Interviewer: The target is a PII-like signaling protein from Spirosoma.

Target sequence: MPTLHKSELGKLRIYLTPTDKLPAPGLLGRLLGKPLARELIHRAKAAGILHATIHHSQYGYTNRGALQDDHPEQGNPRLNIYVELIDHKDALEAFCQQQYALLQHKTMVYKAAEHWSFRDTPTPSLITDYS

Starting binder: SIDVMALQRLIGERVYELLSAEEPDYEGFKNRVLTEGAAILDRIRNDPAAKAEMIREILTALAQIDEDQPDPYDREYARLIVDFVESLLRVLNQ

Designer: Every structure and outcome here is a computed prediction, not a measurement.

Interviewer: The first trial changes the binder's serine 20 to proline, methionine 54 to serine, glutamate 57 to serine and glutamine 69 to glutamate. What happens to binding?

Designer: Predicted binding suffers badly, and no reliable placement emerges. Glu57, in helix 3, had hydrogen-bonded to the backbone of target Leu27 and Leu28, which serine may be too short to reach. Proline could also distort helix 1.

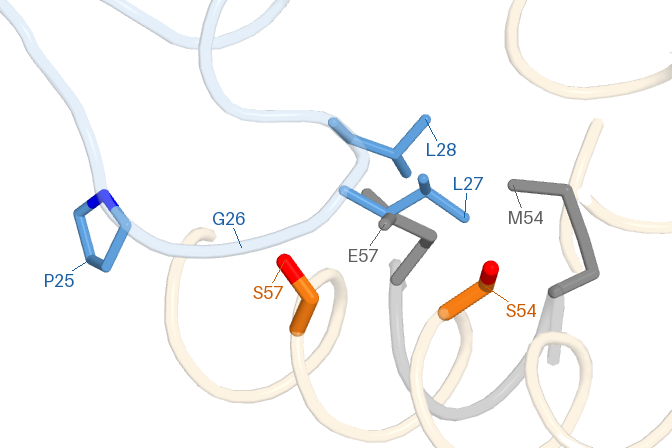
Glutamate 57 and methionine 54 to serine near target Leu27 and Leu28, with old side chains gray, new ones orange and target residues blue. In every panel, a dashed line is a polar contact in that particular model; the description keeps to bonds found in a majority of the models.

Interviewer: Would you keep isoleucine 58 to valine, tyrosine 77 to proline and isoleucine 81 to serine?

Designer: Drop them; predicted binding is far worse, with no dependable pose. In helix 4, Tyr77 had hydrogen-bonded to target Leu32's backbone while Ile81 rested against that leucine. Proline may break the helix, and serine offers little hydrophobic surface.

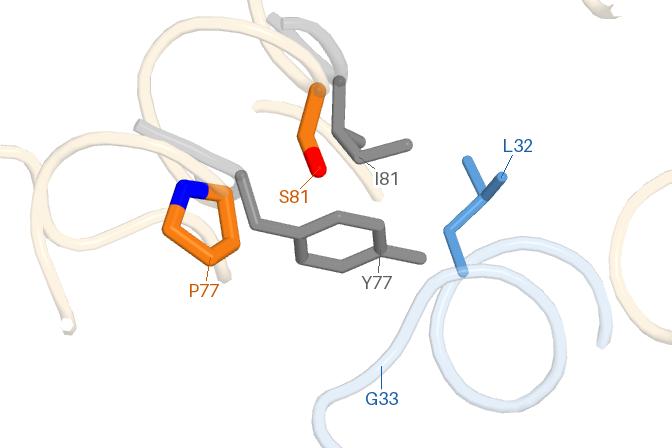
Isoleucine 81 to serine and tyrosine 77 to proline, overlaid on the earlier pose near target Leu32.

Interviewer: Would tyrosine 16 to methionine, glutamate 22 to glutamine, glutamate 57 to serine and isoleucine 58 to glutamate outcompete the baseline?

Designer: No, the variant is predicted to lose heavily, and its position is uncertain. Tyr16, in helix 1, had touched target Thr19, Asn76 and Pro77 and hydrogen-bonded to Asn76's backbone. Methionine lacks its ring and hydroxyl, but losing Glu57 could matter too.

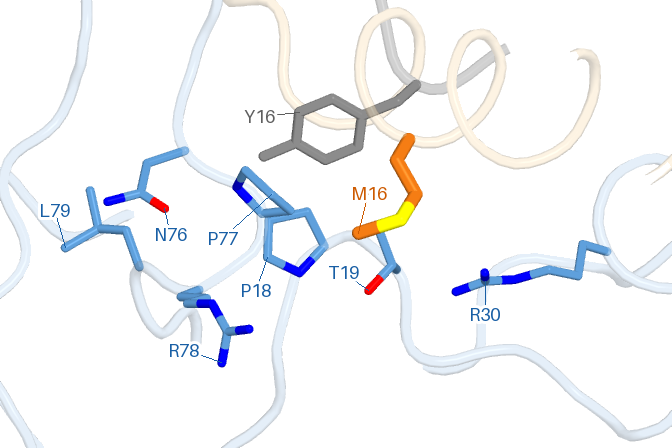
Tyrosine 16 to methionine near target Thr19, Asn76 and Pro77.

Interviewer: Characterise the effect of tyrosine 77 to isoleucine with phenylalanine 84 to tyrosine.

Designer: Modelled binding falls sharply, without a trustworthy arrangement. Both original residues met target Leu32. Isoleucine gives up the hydrogen bond, while the new hydroxyl at 84 may suit that greasy contact poorly.

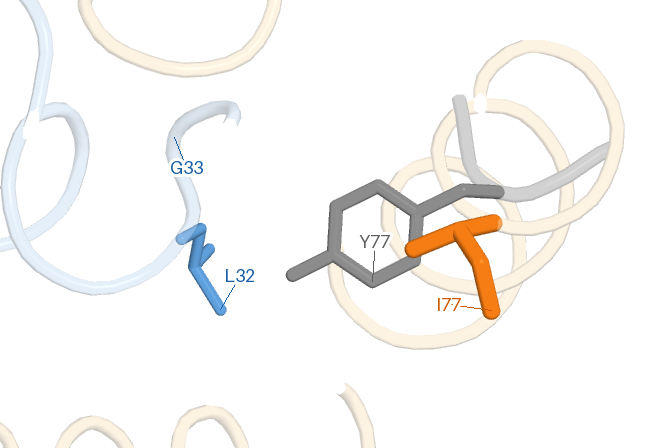
Tyrosine 77 to isoleucine, overlaid on the earlier pose near target Leu32.

Interviewer: Keep or drop glutamate 22 to serine with glutamate 57 to methionine?

Designer: Drop them; expected binding is much weaker and the pose unresolved. Glu22, in a loop, had no stable target contact, so suspicion falls on losing Glu57's carboxylate, well suited to accepting backbone hydrogen bonds.

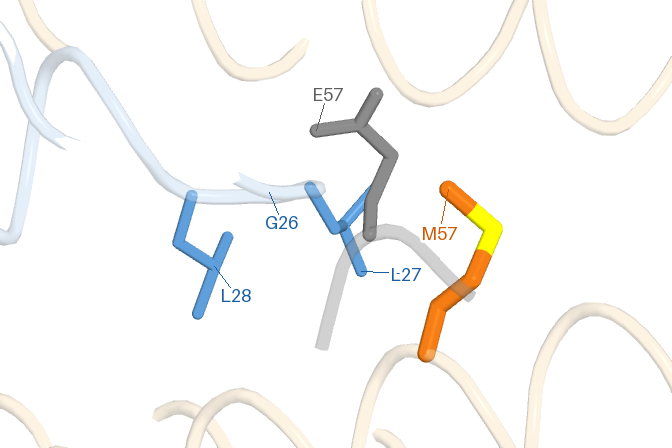
Glutamate 57 to methionine near target Leu27 and Leu28.

Interviewer: Would tyrosine 16 to arginine, glutamate 17 to phenylalanine and alanine 21 to proline beat the baseline?

Designer: No, they are predicted to trail far behind, with no convincing placement. Only Tyr16 had steadily touched the target, and flexible, charged arginine is probably a poor substitute against Pro77.

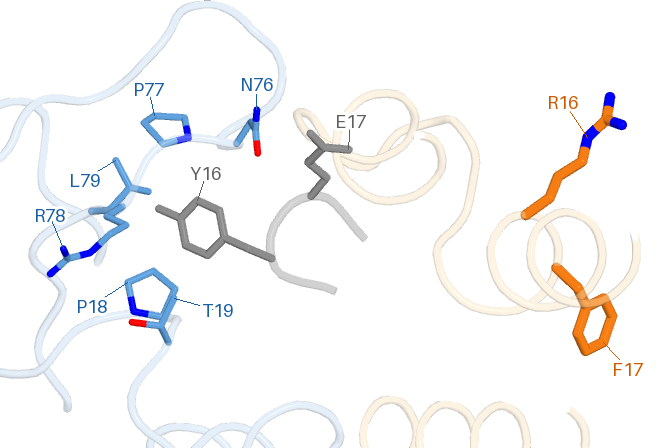
Tyrosine 16 to arginine and glutamate 17 to phenylalanine, overlaid on the earlier pose near target Asn76 and Pro77.

Interviewer: What do glutamine 69 to glutamate and tyrosine 73 to glutamate do?

Designer: Predicted binding suffers greatly, and the pose becomes unreliable. Gln69, in a loop, had hydrogen-bonded to target Lys34, and Tyr73 lay against target Arg38. Acids might seem apt there, but they remove a ring and may crowd the binder's Asp71 and Asp74 with like charge.

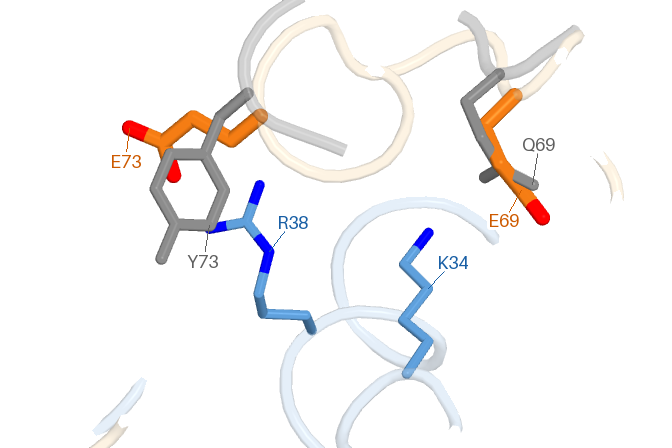
Glutamine 69 and tyrosine 73 to glutamate, overlaid on the earlier pose near target Lys34 and Arg38.

Interviewer: Would you keep glutamine 8 to methionine with leucine 80 to asparagine?

Designer: Keep them; predicted binding improves, making this the baseline. Gln8, in helix 1, touched only target Leu27, whereas Met8 also reaches Leu28 and Leu31. A flexible hydrophobic chain plausibly suits that leucine cluster. Position 80 makes no lasting target contact either way, though neither replacement is tested alone.

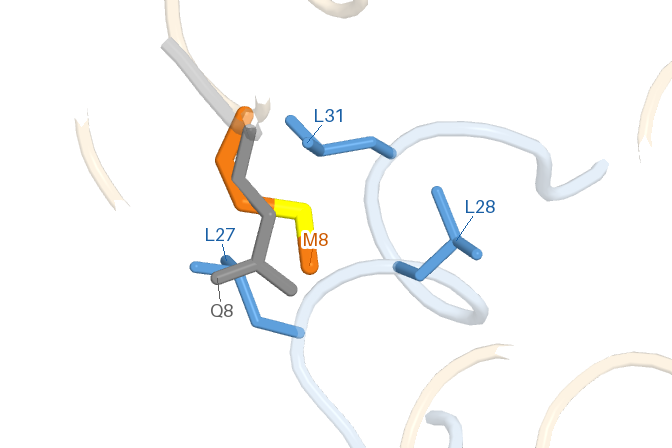
Glutamine 8 to methionine near target Leu27, Leu28 and Leu31.

Interviewer: Would glycine 12 to isoleucine with alanine 61 to tryptophan outcompete that baseline?

Designer: No, the predicted loss is large, with no settled pose. Gly12 grazed target Leu31 and Ala61 sat against Leu28. Their smallness probably leaves room for those leucines.

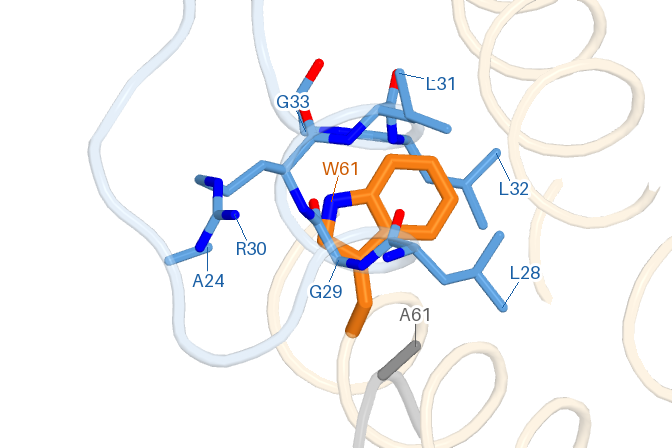
Alanine 61 to tryptophan, overlaid on the earlier pose near target Leu28 and Leu31.

Interviewer: Characterise leucine 19 to valine, isoleucine 58 to valine and isoleucine 81 to tyrosine.

Designer: Computed binding suffers. Val19 still meets target Pro35, Val58 still brushes Leu28, and Tyr81 still touches Leu32. However, the binder's Glu57 and Tyr77 lose their packing against Leu28 and Leu32 respectively, suggesting a looser fit even though its Ile11 gains Leu31.

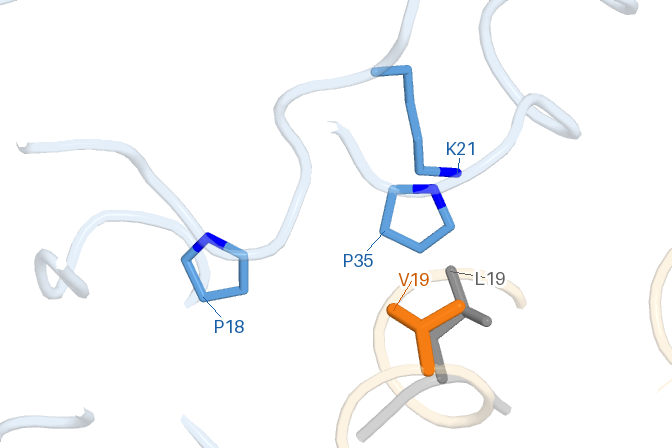
Leucine 19 to valine near target Lys21 and Pro35.

Interviewer: Keep or drop aspartate 71 to glutamate, tyrosine 77 to phenylalanine and isoleucine 81 to methionine?

Designer: Keep them; predicted binding improves, and this becomes the baseline. Phe77 and Met81 both cover target Leu32, and flexible methionine may fit it better. Yet position 77 loses its hydrogen bond, Glu71 stays on target His42 without the salt bridge to Arg38, and Asp74 loses polar links to Lys34 and His42. Gln69 hydrogen-bonds to Lys34, but the contacts don't readily explain the gain.

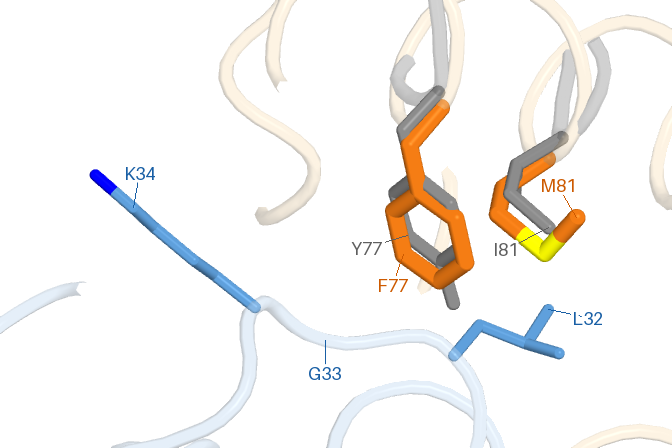
Tyrosine 77 to phenylalanine and isoleucine 81 to methionine near target Leu32.

Interviewer: Would methionine 8 to valine with valine 15 to tryptophan win against the baseline?

Designer: No, the pair is predicted to lose by a wide margin. Val8 only skims target Leu27 and Leu31, probably lacking methionine's reach. Trp15 presses on Leu31 and Leu32, which valine merely brushed, but may displace the binder's Phe77, which loses Leu32.

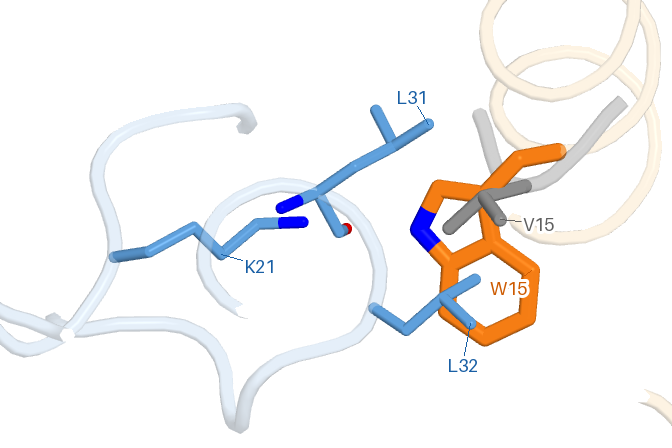
Valine 15 to tryptophan near target Leu31 and Leu32.

Interviewer: How do glutamine 69 to histidine, aspartate 74 to proline and methionine 81 to phenylalanine affect binding?

Designer: Predicted binding drops steeply, leaving no credible pose. Asp74 had formed a salt bridge with target Arg38, and proline removes that charge and may strain helix 4. Gln69's bond to Lys34 and Met81's fit against Leu32 are also at stake.

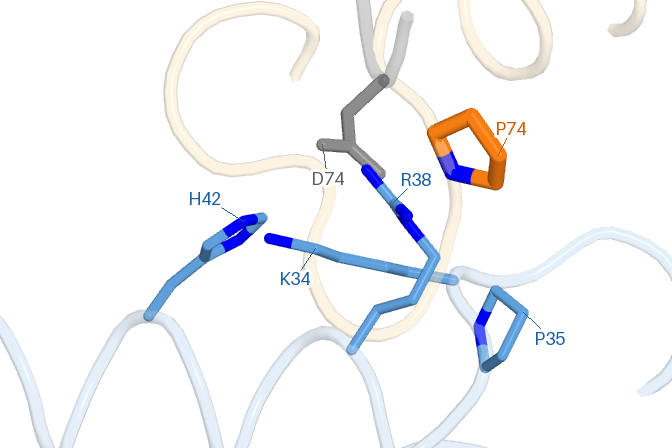
Aspartate 74 to proline, overlaid on the earlier pose near target Lys34 and Arg38.

Interviewer: Would you keep methionine 54 to phenylalanine, glutamate 71 to asparagine and aspartate 74 to histidine?

Designer: Drop them; expected binding is far poorer. Phe54 still only grazes target Leu28. Asn71 adds a hydrogen bond to His42, and His74 touches Lys34, Glu39 and His42, but the Arg38 salt bridge disappears. That charge pairing may be worth more than the additions.

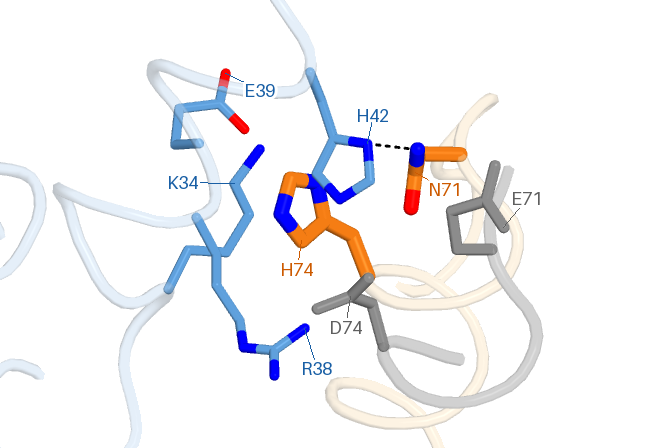
Aspartate 74 to histidine and glutamate 71 to asparagine near target Arg38 and His42.

Interviewer: Would serine 20 to leucine, glutamine 69 to aspartate and glutamate 71 to proline outcompete the baseline?

Designer: No, they are predicted to fall well behind. Leu20 settles against target Gly75, where serine just brushed Gln74, but the replacements at 69 and 71 let go of Lys34 and His42. Losing both loop contacts probably outweighs the gain.

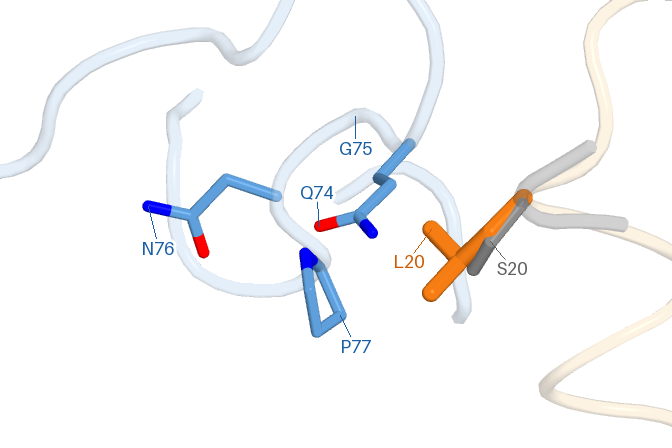
Serine 20 to leucine near target Gln74 and Gly75, with the old binder overlaid on the new pose.

Interviewer: Characterise leucine 19 to glutamate, glycine 28 to arginine, glutamine 64 to asparagine and phenylalanine 77 to methionine.

Designer: Predicted binding improves, so all four carry forward. Glu19, in helix 1, retains leucine's contact with target Pro35 and adds a salt bridge to Lys21, a plausible but unisolated cause. Asn64 stays on target Pro25, Met77 leaves Leu32, and Arg28, in helix 2, has no steady target contact. The binder's Pro70 also gains His42.

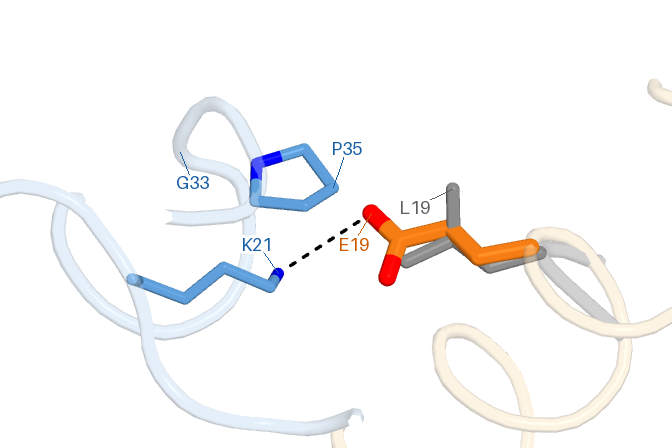
Leucine 19 to glutamate near target Lys21 and Pro35.

Interviewer: Which design is best overall?

Designer: That one, predicted to bind far better than the start, with a confidently modelled interface.

Final binder: SIDVMALMRLIGERVYELESAEEPDYERFKNRVLTEGAAILDRIRNDPAAKAEMIREILTALANIDEDQPEPYDREMARNMVDFVESLLRVLNQ

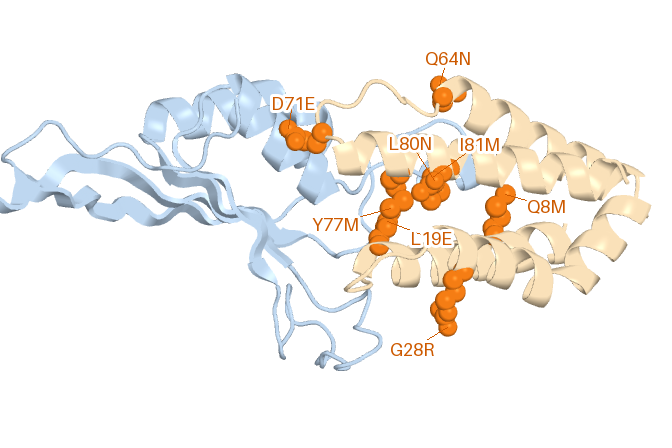
The final complex, with the target pale blue, the binder pale orange and side chains differing from the start as orange spheres.

Interviewer: What does this target want from a binder?

Designer: The predictions favor hydrophobic cover for its Leu27, Leu28, Leu31 and Leu32, supplied by the binder's Met8, Ile11, Met81 and Phe84, with small residues at 12 and 61. Around that core they favor Glu57 bonding to the target backbone, Tyr16 against target Asn76 and Pro77, and acids at 19 and 74 paired with target Lys21 and Arg38. Binder Gln69, Glu71 and Tyr73 hold Lys34, His42 and Arg38, while position 77 needs neither its hydroxyl nor its ring.

They disfavor prolines in the contacting helices, tryptophans crowding the leucines, a short residue at 8 and acids at 69. Since every trial combines replacements, each preference remains an inference.